Client: The target is the ribosomal-processing cysteine protease Prp from Oscillospiraceae: MTKVRAMRRGDHYAVHARGHATGSPQVCAAISGLLYALAGYARNAGYGLRERLDSGDVYLEFRGGAGMEAAYDMAVIGLMQIAAQYPEYLEIEAERKETQ

The starting antibody Fv, numbered sequentially along each chain, is: VH: EVQLQESGPSLVKPSQTLSLTCSVTGDSVTDHSWSWIRKFPGNKLEYMGYIYDDGDTYYHPSLKSRISITRDTSKNQYYLQLNSVTTEDTATYYCARRNSNYWGQGTSVTVSS VL: DIVLTQSPATLSVTPGDSVSLSCRASQSVLIDLHWYQQKSHESPRLLIKYATTRDSGIPSRFSGSGSGTDFTLSINSVETEDFGMYFCQQAYQIPLTFGGGTKLEIK

A model of the two together, with the target as the first chain:
Amino acid sequence: MTKVRAMRRGDHYAVHARGHATGSPQVCAAISGLLYALAGYARNAGYGLRERLDSGDVYLEFRGGAGMEAAYDMAVIGLMQIAAQYPEYLEIEAERKETQ
Amino acid sequence: EVQLQESGPSLVKPSQTLSLTCSVTGDSVTDHSWSWIRKFPGNKLEYMGYIYDDGDTYYHPSLKSRISITRDTSKNQYYLQLNSVTTEDTATYYCARRNSNYWGQGTSVTVSS
Amino acid sequence: DIVLTQSPATLSVTPGDSVSLSCRASQSVLIDLHWYQQKSHESPRLLIKYATTRDSGIPSRFSGSGSGTDFTLSINSVETEDFGMYFCQQAYQIPLTFGGGTKLEIK
Repeated sequence: MTKVRAMRRGDHYAVHARGHATGSPQVCAAISGLLYALAGYARNAGYGLRERLDSGDVYLEFRGGAGMEAAYDMAVIGLMQIAAQYPEYLEIEAERKETQ
Repeated sequence: EVQLQESGPSLVKPSQTLSLTCSVTGDSVTDHSWSWIRKFPGNKLEYMGYIYDDGDTYYHPSLKSRISITRDTSKNQYYLQLNSVTTEDTATYYCARRNSNYWGQGTSVTVSS
Repeated sequence: DIVLTQSPATLSVTPGDSVSLSCRASQSVLIDLHWYQQKSHESPRLLIKYATTRDSGIPSRFSGSGSGTDFTLSINSVETEDFGMYFCQQAYQIPLTFGGGTKLEIK
């Protein structure tokens, strides 16, 4: 099972995905596709991306404005939809907190 | 199969600490986020807080000064402590796995002198 | 805090009627909006997760729709076991919050 914890605080974003969707290469590929697309967009936007892209341990941290909000929302929606259909392969906890 | 069971006192005096236990079977308290939710008279629900799989906690801001959620991984239990209770803390208390259909059956707690 | 406003507060219907329950969020929760049913002396029962997905074992007469701020729970041909309280709950932003509920009662 892949576990995803997504956090947004103001214009700060973090996504941490741990584990593998063992038993479904298709679900694993879908999760990776969303995470790598988000990382690629953040890298191109140049907003202080910090990343770790290890097997079974993906961590992304970045800042951004409206463009990054839309990319983040798209990735989070996609992960939520996967988790709804494949709860045995993906669990997601997404949280947003206002700036202090 | 995942099961949750609340236990603790049904009556607590004002100014005392409410302490509840949730016993978990069929899952590990280190594998998900685990919540405490309460239902007031009048059918109003409040999400009190939760403990993450890594042991970090989140608390509702209105409770932050007097709530504590902890766990014992060897007993596979997690706990609610609510300090300085008043009659307004009278509610049915539920433990639940966050974002799931796994809820305890609830325990009714009355705060009264 | 995200306020979830449910309407109507009470809905009186005859079995066989089809109904819609509204939940409006004060700001976007994407699709992280869930519907619960609660009958007297029972724990809440998850009906719909992520706005539109029925939980396992939930009858097909229950359906959810919406995203962002406006959400609807629909019950097609209400049955006698459906009477009780219905709550929406958002899980996107802390603090996690519930709506005030809609009571579905027999006319």

Consultant: Every structure and outcome here is a prediction, not an experimental measurement.

Client: Is the first mutation, heavy Y52L, predicted to impair binding?

Consultant: No, predicted binding stays intact. In CDR-H2, tyrosine lies against target R5 and E95 and hydrogen-bonds to the latter. Leucine keeps only the target R5 contact, and heavy Y50 and R98 also lose their bonds to target E95. The contacts don't explain why this costs so little. The starting design remains the baseline.

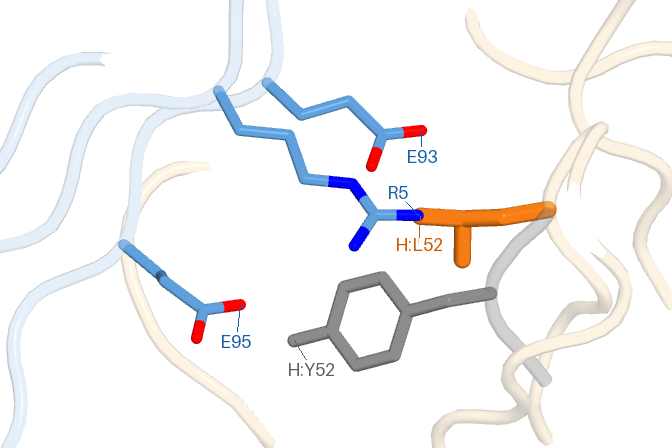
Heavy Y52L near target R5, E93 and E95, with the old side chain gray, the new one orange and target residues blue. Each close-up shows one of several predicted models, with close polar atoms joined by dashes; a bond that most other predictions lack is treated as absent in the text.

Client: Say whether heavy S33R with light I31R raises predicted binding.

Consultant: It doesn't; it lowers it sharply. In the baseline, heavy S33 in CDR-H1 hydrogen-bonds to target E93, and light I31 in CDR-L1 rests on target M80. This candidate cannot be placed reliably on the target. Long, charged arginines may fit poorly, but neither can be singled out.

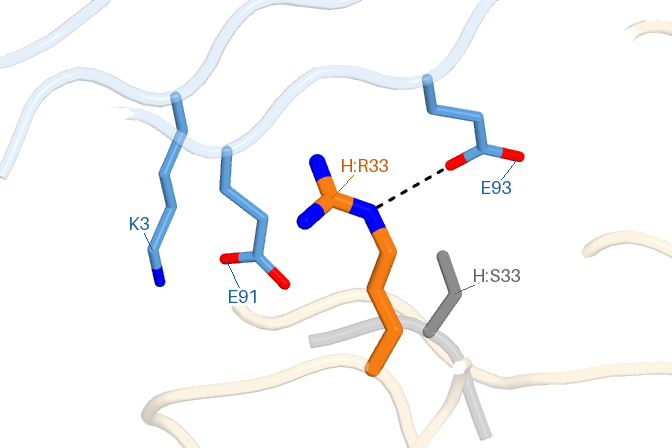
Heavy S33R with target K3, E91 and E93.

Client: Tell me whether heavy Y50V with light Y50D binds better or worse than the baseline.

Consultant: Far worse, by prediction. Heavy Y50 in CDR-H2 hydrogen-bonds to target E95, while light Y50 in CDR-L2 covers target M80 and A84. No dependable binding arrangement emerges after mutation. Losing the hydrogen bond and putting charge beside a nonpolar helix face could both contribute.

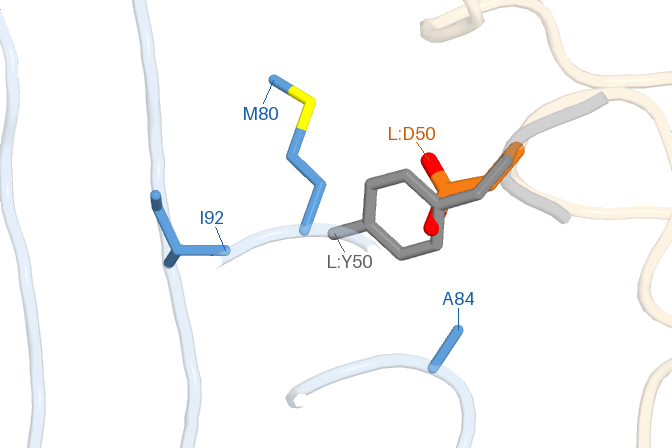
Light Y50D with target M80, A84 and I92.

Client: Tighter or looser binding after light A91G?

Consultant: Tighter, in the prediction. This CDR-L3 position only grazes target A94 with either residue, so the contacts don't account for the gain. Glycine might let the loop settle more comfortably. This candidate becomes the baseline.

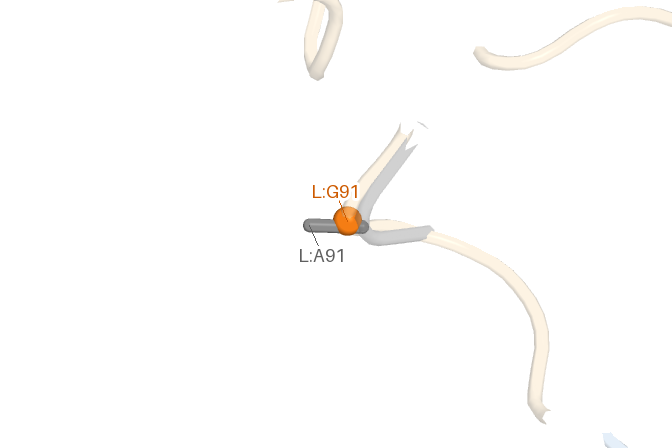
Light A91G, with no target residue close enough to draw.

Client: What's the binding verdict on heavy Y50H with heavy R98T?

Consultant: Unfavorable: weaker predicted binding. Histidine loses the hydrogen bond from heavy Y50 to target E95. In CDR-H3, heavy R98 forms salt bridges with target E93 and E95, whereas threonine makes no lasting contact. Heavy D56 gains a salt bridge to target R5, but the acidic strand loses partners through both mutations, which probably matters more.

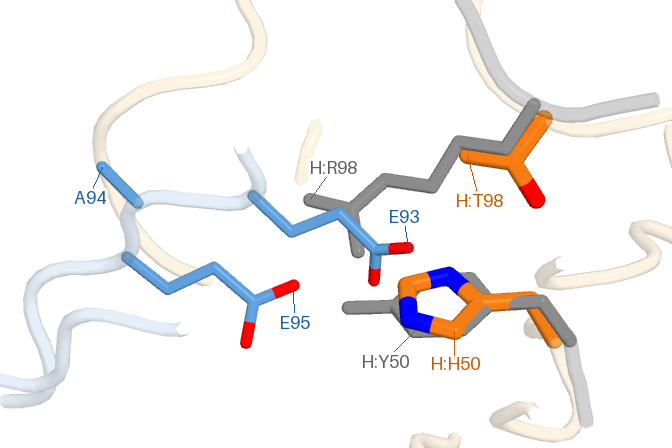
Heavy R98T and Y50H with target E93, A94 and E95.

Client: True or false: with light L30G, the antibody no longer binds as well as the baseline.

Consultant: True, it is predicted to bind far less well. Light L30 in CDR-L1 nestles against target D73 and I77 on the helix. Glycine has no side chain to fill that space, and light Y92 also loses its packing against target A94. Bulk at light position 30 appears important.

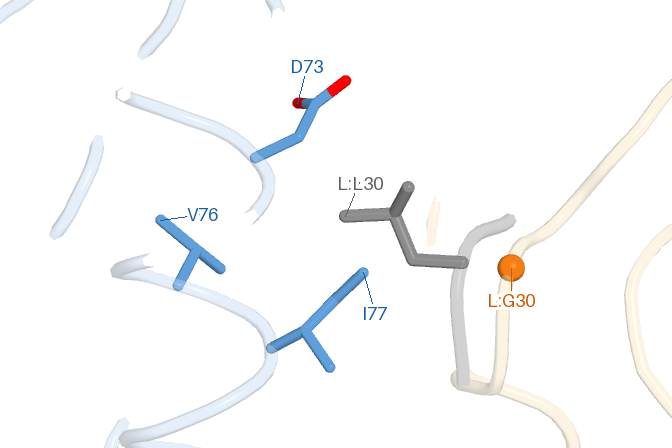
Light L30G with target D73, V76 and I77.

Client: Does heavy H32E impair binding?

Consultant: Yes, predicted binding is severely impaired. The CDR-H1 histidine touches and hydrogen-bonds to target E91. Glutamate gains a salt bridge to target K3 but puts its negative charge beside target E91, and that repulsion plausibly outweighs the gain. Heavy Y50 also loses its hydrogen bond to target E95.

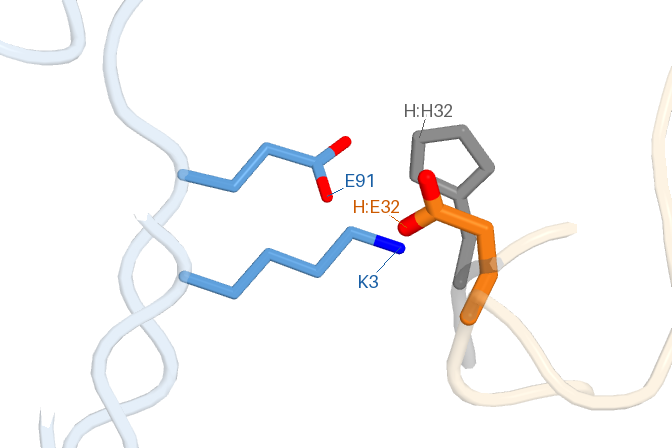
Heavy H32E with target K3 and E91.

Client: Say whether heavy D54W with light L30R raises binding.

Consultant: It doesn't; computed binding falls. In CDR-H2, tryptophan replaces a salt bridge to target R5 with simple packing. Light R30 still lies against target D73 and I77 and adds salt bridges to target E69 and D73. The new charge pairs don't yield a net gain, though this candidate alone can't apportion the loss.

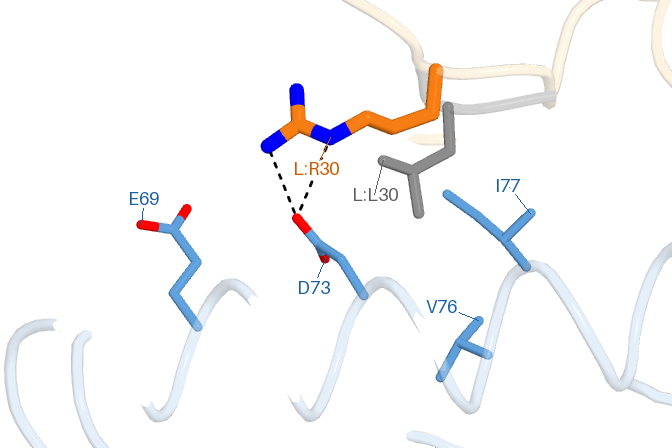
Light L30R with target E69, D73, V76 and I77.

Client: Tell me whether heavy D31S with light D32A leaves binding better or worse.

Consultant: Better, as modelled. Heavy position 31 keeps its backbone hydrogen bond to target K3, and light position 32, in CDR-L1, stays against target M80. Light I31 now reaches target I77, light Y92 meets target E95, and light Q93 hydrogen-bonds to the backbone of target R96. Removing a charge beside methionine may allow a closer fit, but either mutation could be responsible. Both join light A91G in the baseline.

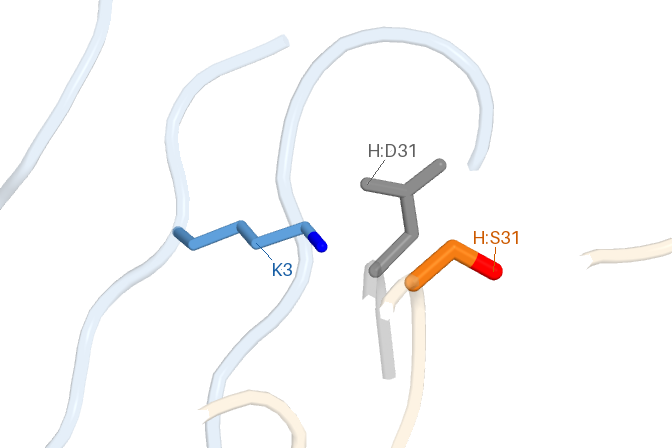
Heavy D31S with target K3.

Client: Tighter or looser after heavy Y52F with light Q93E?

Consultant: Much looser, by prediction. Phenylalanine lacks the hydroxyl that bonds to target E95. In CDR-L3, glutamate trades glutamine's hydrogen bonds with target R96 for a salt bridge, while approaching the like-charged target E98. The earlier tolerance of heavy Y52L casts suspicion on light Q93E, although that involves a different side chain and baseline.

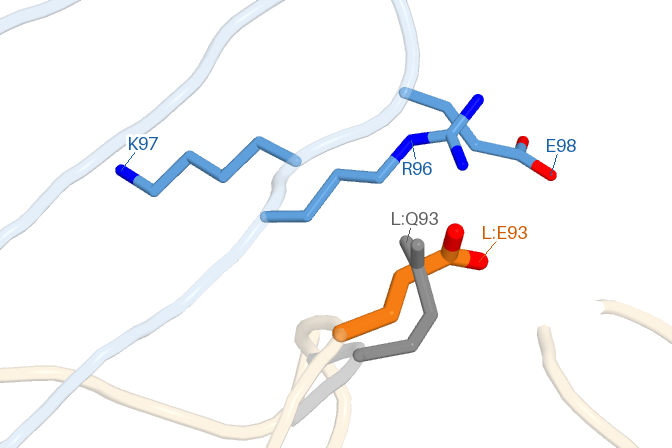
Light Q93E with target R96, K97 and E98.

Client: What's the verdict on light Y50L with light I94N?

Consultant: Unfavorable: much weaker predicted binding. Leucine still covers target M80 and A84. Light I94 in CDR-L3 lies against target E95 and K97 and pairs backbone to backbone with target R96, whereas asparagine merely brushes the strand. Heavy H32 and Y52 lose hydrogen bonds too. A loosened hold on the strand is a plausible cause, but neither mutation is isolated.

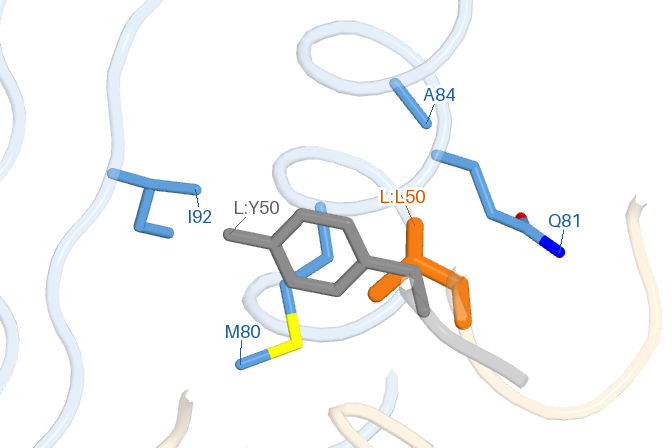
Light Y50L with target M80, Q81, A84 and I92.

Client: True or false: with heavy H32Y, binding falls short of the baseline.

Consultant: False; it is expected to bind about as well. Tyrosine exchanges the hydrogen bond to target E91 for packing against that residue. Set beside heavy H32E, this suggests that the bond is replaceable, while negative charge is unwelcome. The baseline keeps histidine.

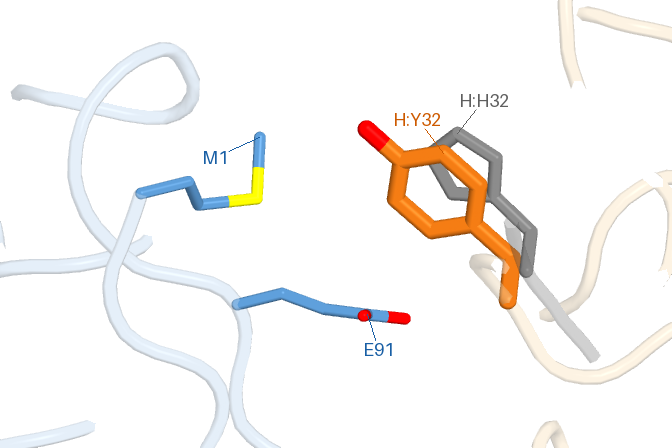
Heavy H32Y with target M1 and E91.

Client: Does heavy S31R impair binding?

Consultant: No, modelled binding is essentially unchanged. This CDR-H1 position hydrogen-bonds to target K3 through its backbone with either residue, which probably explains why such a different side chain is tolerated. Serine stays in the baseline.

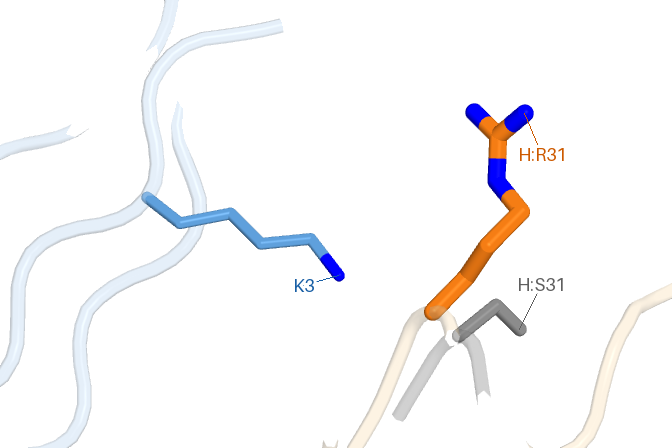
Heavy S31R with target K3.

Client: Say whether heavy D54I with light Y50L raises binding.

Consultant: It doesn't; predicted binding drops steeply. Isoleucine gives up the salt bridge to target R5, and leucine keeps target A84 but loses target M80. Light I31, A32 and K49 also shed helix contacts. Every candidate replacing heavy D54 or light Y50 fares poorly, but each carries a second mutation, so their individual costs remain uncertain.

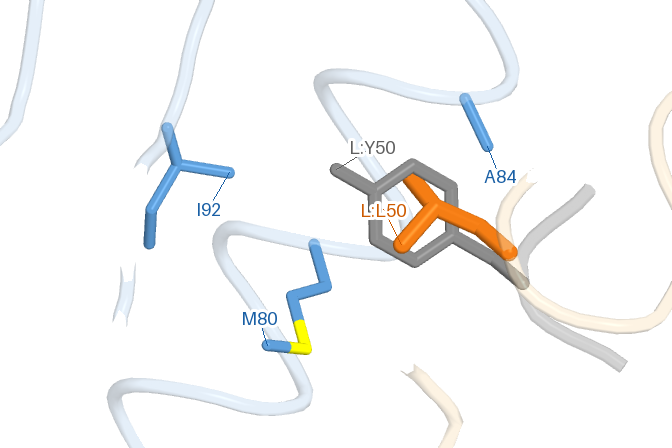
Light Y50L with target M80, A84 and I92.

Client: Tell me whether light I31T leaves binding better or worse.

Consultant: Worse, according to the prediction. Isoleucine fits against target I77 and M80, while the smaller, more polar threonine only skims them. This part of the helix seems to need a hydrophobic side chain with enough reach.

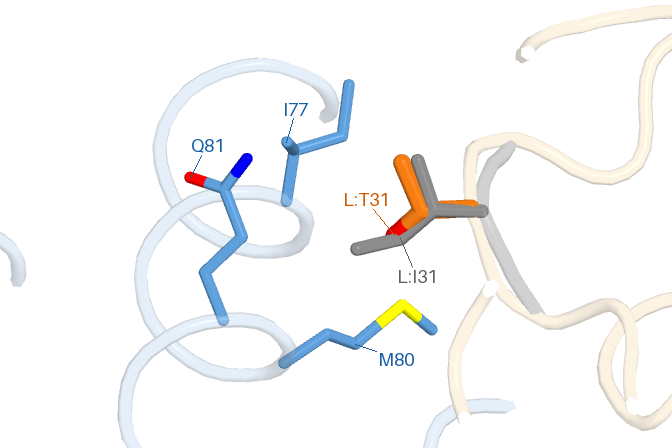
Light I31T with target I77, M80 and Q81.

Client: Tighter or looser after light L30R alone?

Consultant: Far looser, as computed. Leucine contacts target D73, V76 and I77. Arginine gains salt bridges to target E69 and D73, but loses target V76 and approaches the positive target R8 and R96. Light Y92 and Q93 lose strand contacts as well. Together with light L30G, this suggests that nonpolar bulk serves better here than added charge pairs.

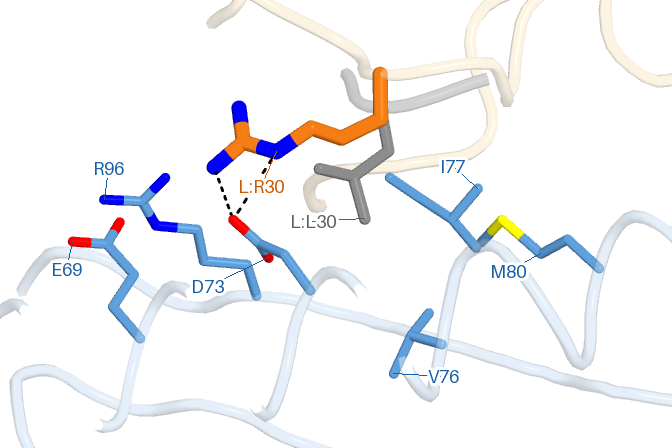
Light L30R with target E69, D73, V76, I77, M80 and R96.

Client: Which candidate is best overall?

Consultant: The one carrying heavy D31S, light D32A and light A91G, which is predicted to bind far better than the start and has a confidently modelled interface: VH: EVQLQESGPSLVKPSQTLSLTCSVTGDSVTSHSWSWIRKFPGNKLEYMGYIYDDGDTYYHPSLKSRISITRDTSKNQYYLQLNSVTTEDTATYYCARRNSNYWGQGTSVTVSS VL: DIVLTQSPATLSVTPGDSVSLSCRASQSVLIALHWYQQKSHESPRLLIKYATTRDSGIPSRFSGSGSGTDFTLSINSVETEDFGMYFCQQGYQIPLTFGGGTKLEIK

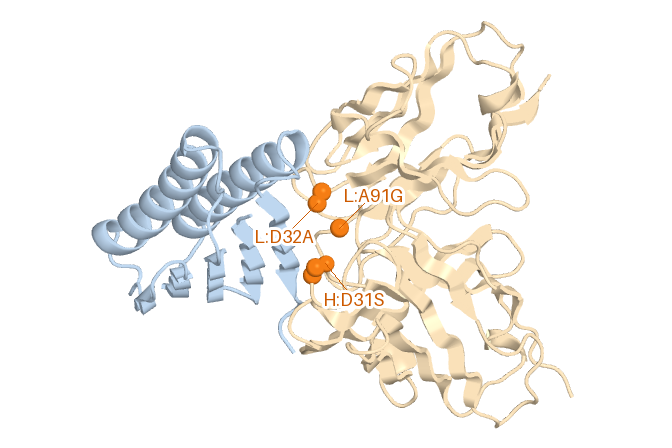
The whole final complex, with the target pale blue, the binder pale orange and side chains that differ from the start as orange spheres.

Client: What does this target want from a binder?

Consultant: Against the target helix at V76, I77, M80 and A84, the predictions favor largely nonpolar side chains: light L30, I31, A32 and Y50. The evidence is clearest for light L30 and I31. Along the target strand from A94 to K97, they favor backbone pairing and packing from light Y92 and I94, neutral hydrogen bonding from light Q93, and glycine nearby at light position 91.

The heavy chain meets a more charged surface. The favored design sets acidic heavy D53 and D54 against target R5, with heavy D53 also reaching target R18. Basic heavy R98 pairs with target E95, small polar heavy S33 with target E93, and histidine or tyrosine at heavy position 32 with target E91. Heavy positions 31 and 52 allow some variation.

The predictions argue against glycine or arginine at light position 30, threonine at light position 31, and negative charge at heavy position 32 or, less certainly, light position 93. They give little reason to add a salt bridge where it costs nonpolar packing or brings like charges together.